Biochemist: The target is a type II toxin-antitoxin system VapC family toxin from Eggerthellaceae.

Target sequence: MIVLDSNAAINIVKNTDEGKALQALILDNEEVIAPDLFVYEVSNIVRNYIQFKNTDIKTAMDFGRNACGLVDGFVNCEDMWDEVTAEAVHNQHSSYDIFYFVLARRNNATLFTLDKKLQEICVKNKVNCVYLDEEF

Starting minibinder: KIIIKLPNGETKEFDADDLDGKPVPIEVEVELDDDDDDEIVRIRLAVLADANGKIRVAAINLPPGVQLRVAVDSDGDVIIEIEQ

Every structure and binding effect discussed here is a computational prediction, not a measurement.

The first mutant changes binder Asp50 to Asn. That aspartate lies near target Asp17. What happens?

Structural biologist: The replacement is predicted to be helpful and becomes the incumbent. Asn50 only grazes target Asp17 and Phe136, while binder Ala51 gains a backbone hydrogen bond to Asp17. Removing repulsion between two acids probably outweighs the lost salt bridge between binder Lys54 and target Glu135.

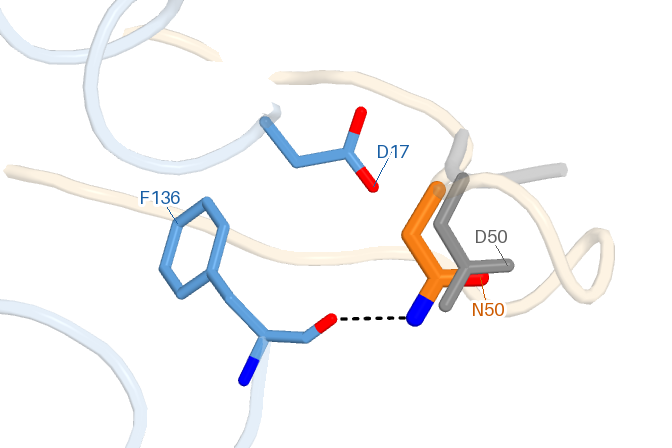
Asp50 to Asn beside target Asp17 and Phe136, with the old side chain gray, the new one orange and target residues blue. The close-ups each come from a single predicted structure, whose polar contacts are dashed; a bond that most other predictions lack is treated as absent in the text.

Biochemist: What about binder Gly21 to Glu, in a loop whose backbone initially hydrogen-bonds to target Lys20?

Structural biologist: This is expected to enhance affinity, and it stays. Glu21 has no steady target contact, so the contacts leave the gain unexplained.

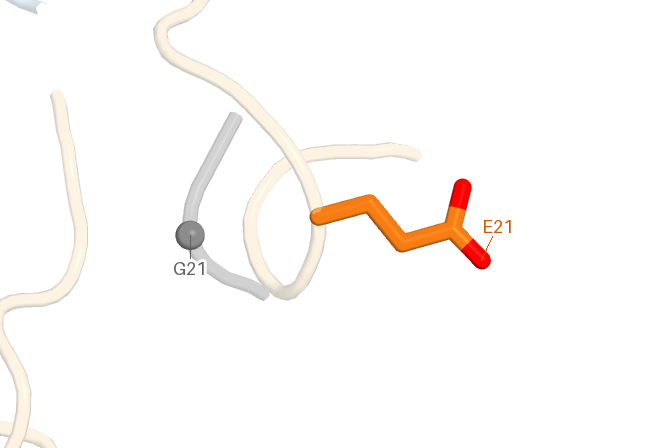
Gly21 to Glu, with the old binder laid onto the new pose and no target residue close enough to draw.

Biochemist: And binder Leu45 to Ile? This strand residue just brushes target Leu25.

Structural biologist: It is predicted to be harmless but no improvement, so the incumbent stands. Isoleucine makes the same marginal contact.

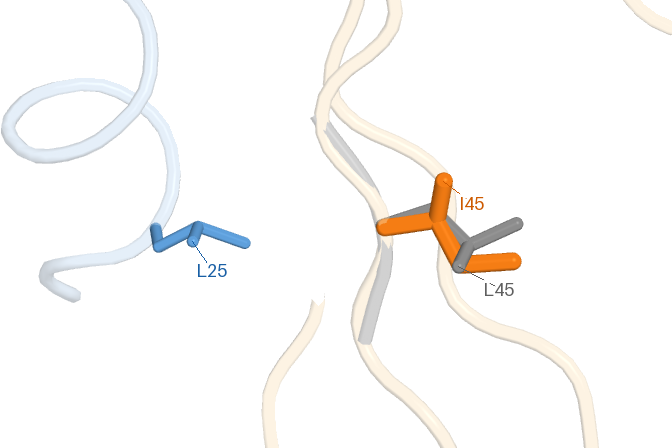
Leu45 to Ile near target Leu25.

Biochemist: On that strand, binder Leu48 rests against target Asp17, Ala21 and Phe136. What does Leu48 to Ile do?

Structural biologist: Affinity is expected to hold steady, and leucine remains. Ile48 trades target Ala21 for Lys20, apparently an even exchange.

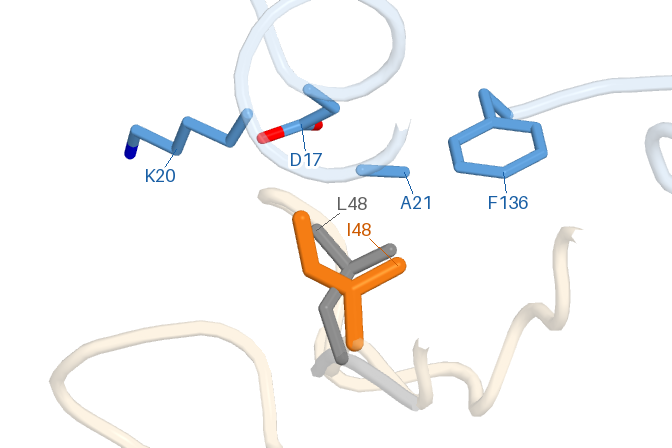
Leu48 to Ile among target Asp17, Lys20, Ala21 and Phe136.

Biochemist: Binder Ala59 pairs its strand backbone with target Tyr131 and packs against that residue. How does Ala59 to Arg fare?

Structural biologist: It is predicted to be very harmful. Arg59 keeps those contacts and adds a salt bridge to target Asp133, but binder Ala46, Leu48 and Ala51 each lose a contact. The long side chain may disturb the surrounding fit.

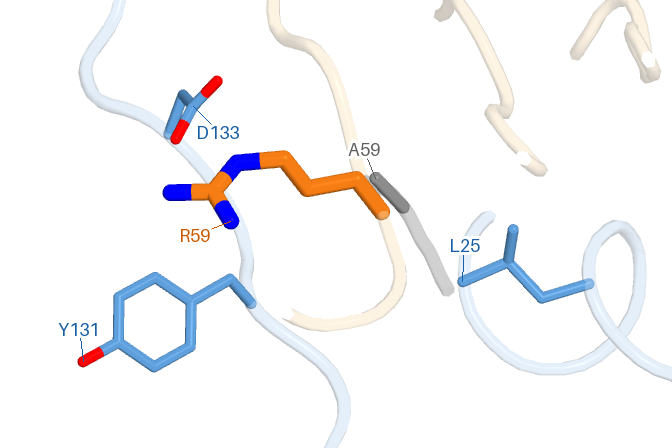
Ala59 to Arg with target Leu25, Tyr131 and Asp133.

Biochemist: Next come binder Arg44 to Pro, Ala51 to Pro and Ile60 to Arg together. Arg44 touches target Leu25 and Leu27, hydrogen-bonds to Leu25's backbone and pairs with Glu30. Ala51 bonds to target Asp17, and Ile60 contacts Leu25, Thr110 and Phe112.

Structural biologist: The combination is expected to reduce affinity sharply. Arg60 takes over Arg44's contacts, but Pro44 hardly reaches the target and Pro51 loses the Asp17 bond. Proline lacks an amide hydrogen, and arginine brings charge to a largely nonpolar patch. Any of the three could be responsible.

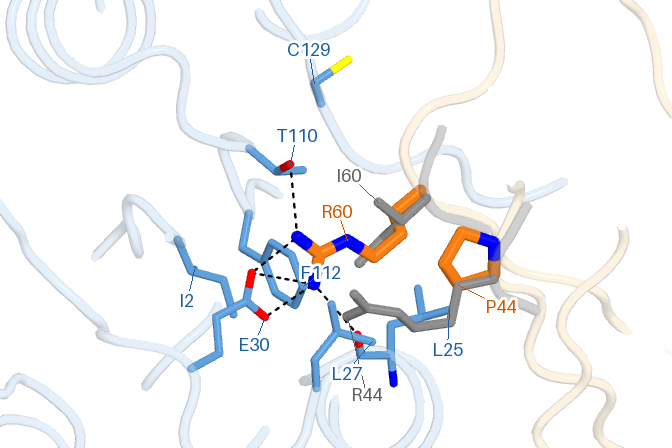
Ile60 to Arg and Arg44 to Pro near target Leu25, Leu27, Glu30, Thr110 and Phe112.

Biochemist: What of binder Pro23 to Leu, in a loop lying against target Lys20 and Ala24?

Structural biologist: That is predicted to be harmful. Leucine touches the same helix residues, so contacts offer no explanation. Proline's rigidity may help shape the loop.

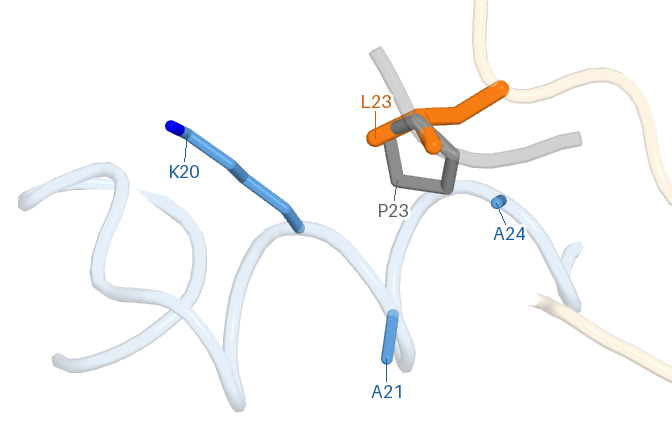
Pro23 to Leu beside target Lys20, Ala21 and Ala24.

Biochemist: Now take binder Leu48 to Ile, Ala49 to Glu and Ala51 to Ser. Leu48 contacts target Asp17, Ala21 and Phe136, Ala49 has no steady partner, and Ala51's backbone bonds to Asp17.

Structural biologist: Together they are expected to enhance affinity, and all three enter the incumbent. Ser51 keeps the backbone bond and adds another hydrogen bond to target Asp17. Binder Asn50 now packs against Asp17, and binder Ala58 against target Phe136. Ile48 shifts as before, and Glu49 makes no lasting contact. Since Ile48 alone was neutral, the serine hydroxyl is a plausible cause, but it cannot be separated from its companions.

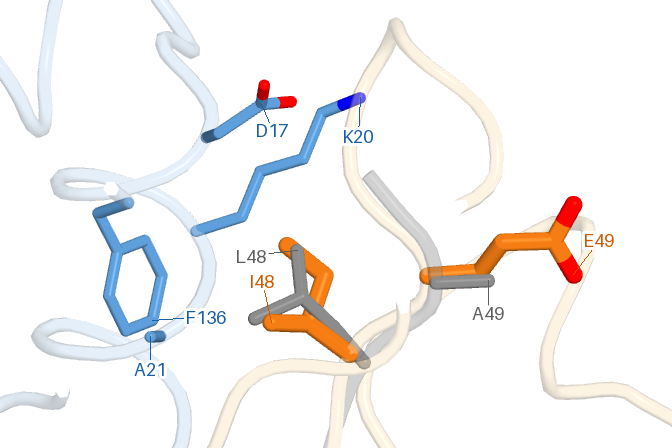
Leu48 to Ile and Ala49 to Glu near target Asp17, Lys20, Ala21 and Phe136.

Biochemist: How does binder Leu45 to Ile do in this background, where the leucine still skims target Leu25?

Structural biologist: This time it is predicted to be harmful. Its own contact is unchanged, but binder Pro23 loses target Lys20 and binder Ala58 loses target Phe136. Its effect seems to depend on the neighbouring replacements.

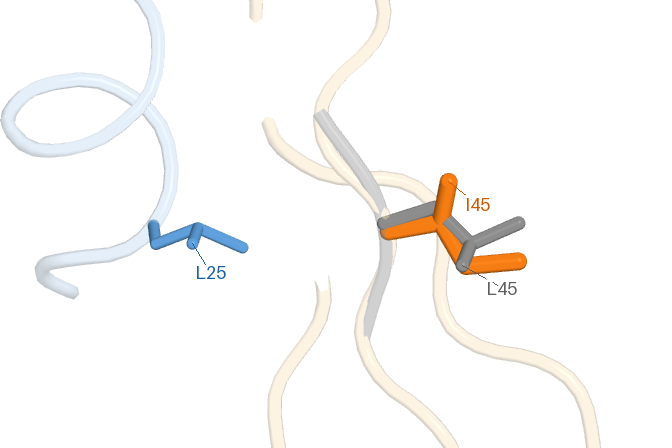
Leu45 to Ile beside target Leu25.

Biochemist: And binder Glu39 to Lys, a strand position without steady target contact?

Structural biologist: The charge reversal is predicted to be harmless, leaving the incumbent in place. Lysine finds no partner either.

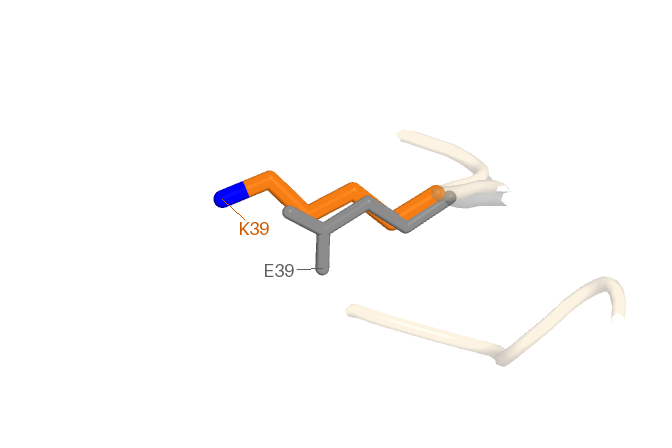
Glu39 to Lys, with no target residue close enough to draw.

Biochemist: Back at binder Ala59, against target Tyr131, what does Ala59 to Ser do?

Structural biologist: It is expected to reduce affinity greatly. The backbone pairing survives, but both position 59 and binder Leu68 stop packing on Tyr131. Small size is apparently not enough, and a hydroxyl may be unwelcome here.

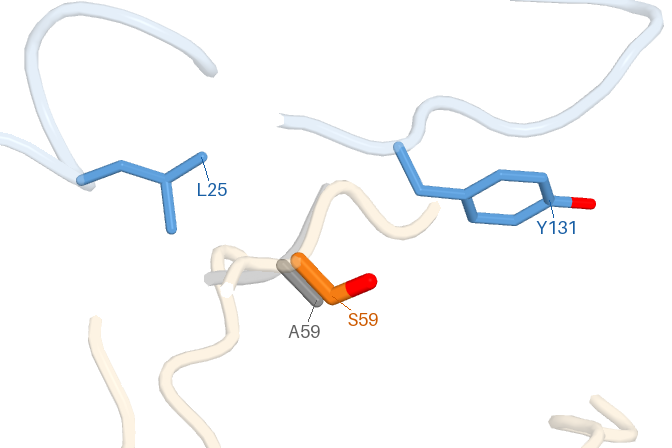
Ala59 to Ser with target Leu25 and Tyr131.

Biochemist: Next door is binder Ile60 to Ser. The isoleucine sits against target Leu25, Thr110 and Phe112.

Structural biologist: This mutant is predicted to be severely harmful. Serine scarcely reaches Leu25 and Thr110 and loses Phe112, probably leaving a hydrophobic patch uncovered.

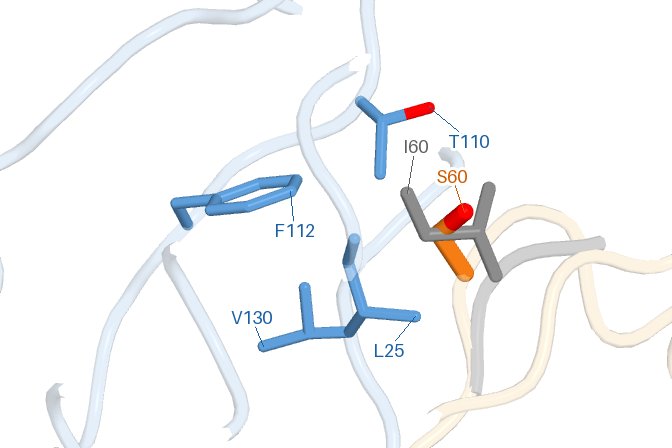
Ile60 to Ser among target Leu25, Thr110, Phe112 and Val130.

Biochemist: What about binder Asp20 to Ser, in a loop position with no regular target partner?

Structural biologist: No real change in affinity is expected, and it is not kept. Serine also stays clear of the target.

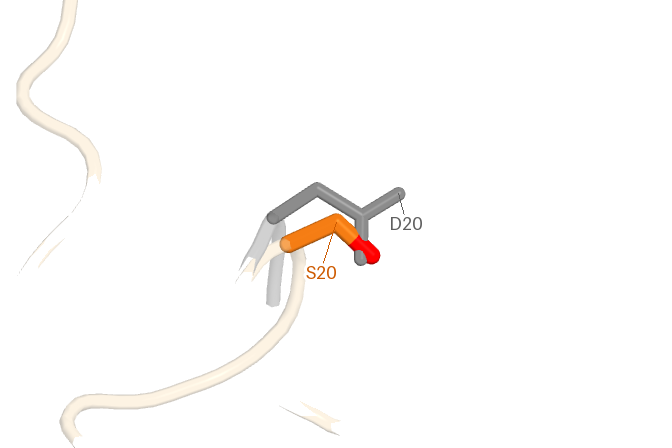
Asp20 to Ser, with no target residue near enough to show.

Biochemist: And binder Leu32 to Ile, a strand residue that likewise lacks steady target contact?

Structural biologist: Predicted to be harmless, it leaves the incumbent unchanged. The similar side chain adds no contact.

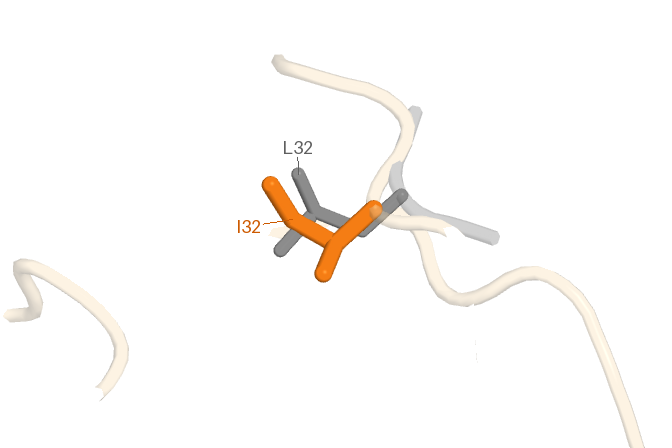
Leu32 to Ile, with no target residue within drawing range.

Biochemist: Binder Arg56, on a strand, lies against target Asp133 and Phe136 and hydrogen-bonds to Glu135's backbone. What follows from Arg56 to Met?

Structural biologist: Affinity is expected to fall steeply. Met56 instead touches target Asp17, Glu18, Ala21 and Glu134, and binder Ile48 loses Phe136. Without arginine's charge and hydrogen-bond donors, the target's acidic tail probably rearranges.

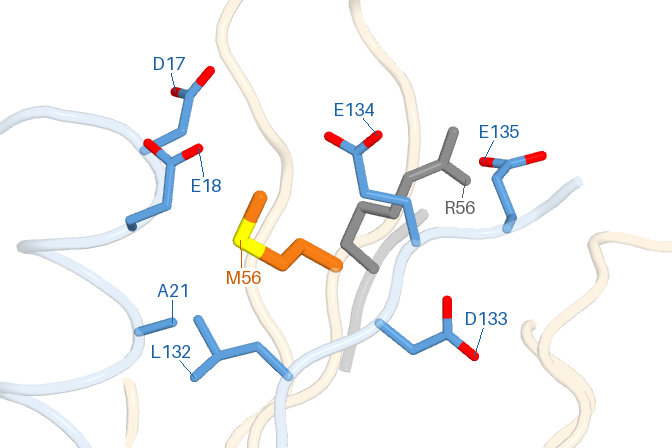
Arg56 to Met near target Asp17, Glu18, Ala21, Asp133, Glu134 and Glu135.

Biochemist: And binder Ala59 to Tyr, again facing target Tyr131?

Structural biologist: It is predicted to be strongly harmful. Tyr59 keeps alanine's contacts, but binder Ala58, Ile60 and Leu62 lose target Leu132, Leu25 and Tyr131, respectively. Considering arginine and serine too, this site seems to need something both small and nonpolar.

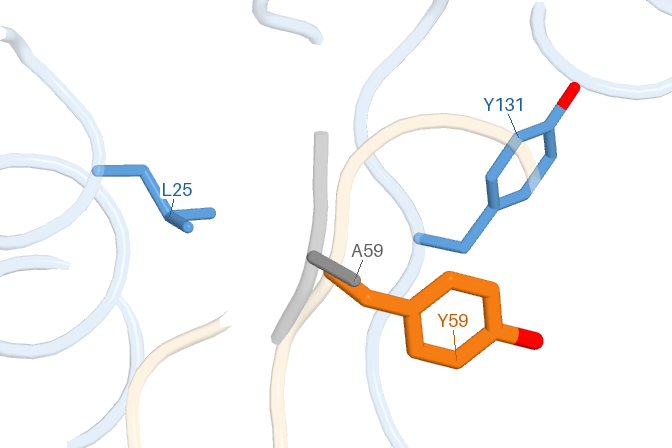
Ala59 to Tyr with target Leu25 and Tyr131.

Biochemist: Which design comes out best?

Structural biologist: The one carrying Gly21 to Glu, Leu48 to Ile, Ala49 to Glu, Asp50 to Asn and Ala51 to Ser. It is predicted to bind far better than the start, with a confidently modelled interface.

Final sequence: KIIIKLPNGETKEFDADDLDEKPVPIEVEVELDDDDDDEIVRIRLAVIENSNGKIRVAAINLPPGVQLRVAVDSDGDVIIEIEQ

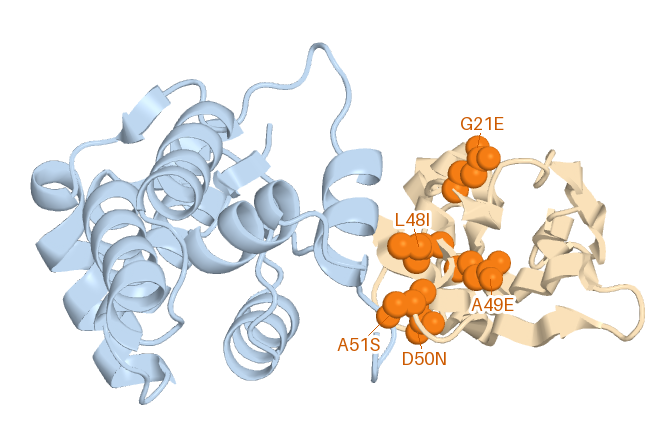
The final complex, with the target pale blue, the binder pale orange and side chains that differ from the start as orange spheres.

Biochemist: What does this target want from a binder?

Structural biologist: The predictions favor a strand whose Val57 and Ala59 pair backbones with target Asp133 and Tyr131, with binder Leu62 and Leu68 also against Tyr131. They favor alanine at 59, a sizeable hydrophobe at 60 covering target Leu25, Thr110 and Phe112, and arginine at 56 along the acidic tail.

Against the target helix, they favor proline at 23 and accept leucine or isoleucine at 48. Near target Asp17, they favor neutral asparagine at 50 and possibly serine at 51. Binder Arg44 pairs with target Glu30, though its contribution is never isolated. Glu21 is favored for unclear reasons.

They disfavor an acid at 50, bulk or polarity at 59, a small polar residue at 60 and methionine at 56. A new salt bridge is not predicted to compensate for a disturbed fit.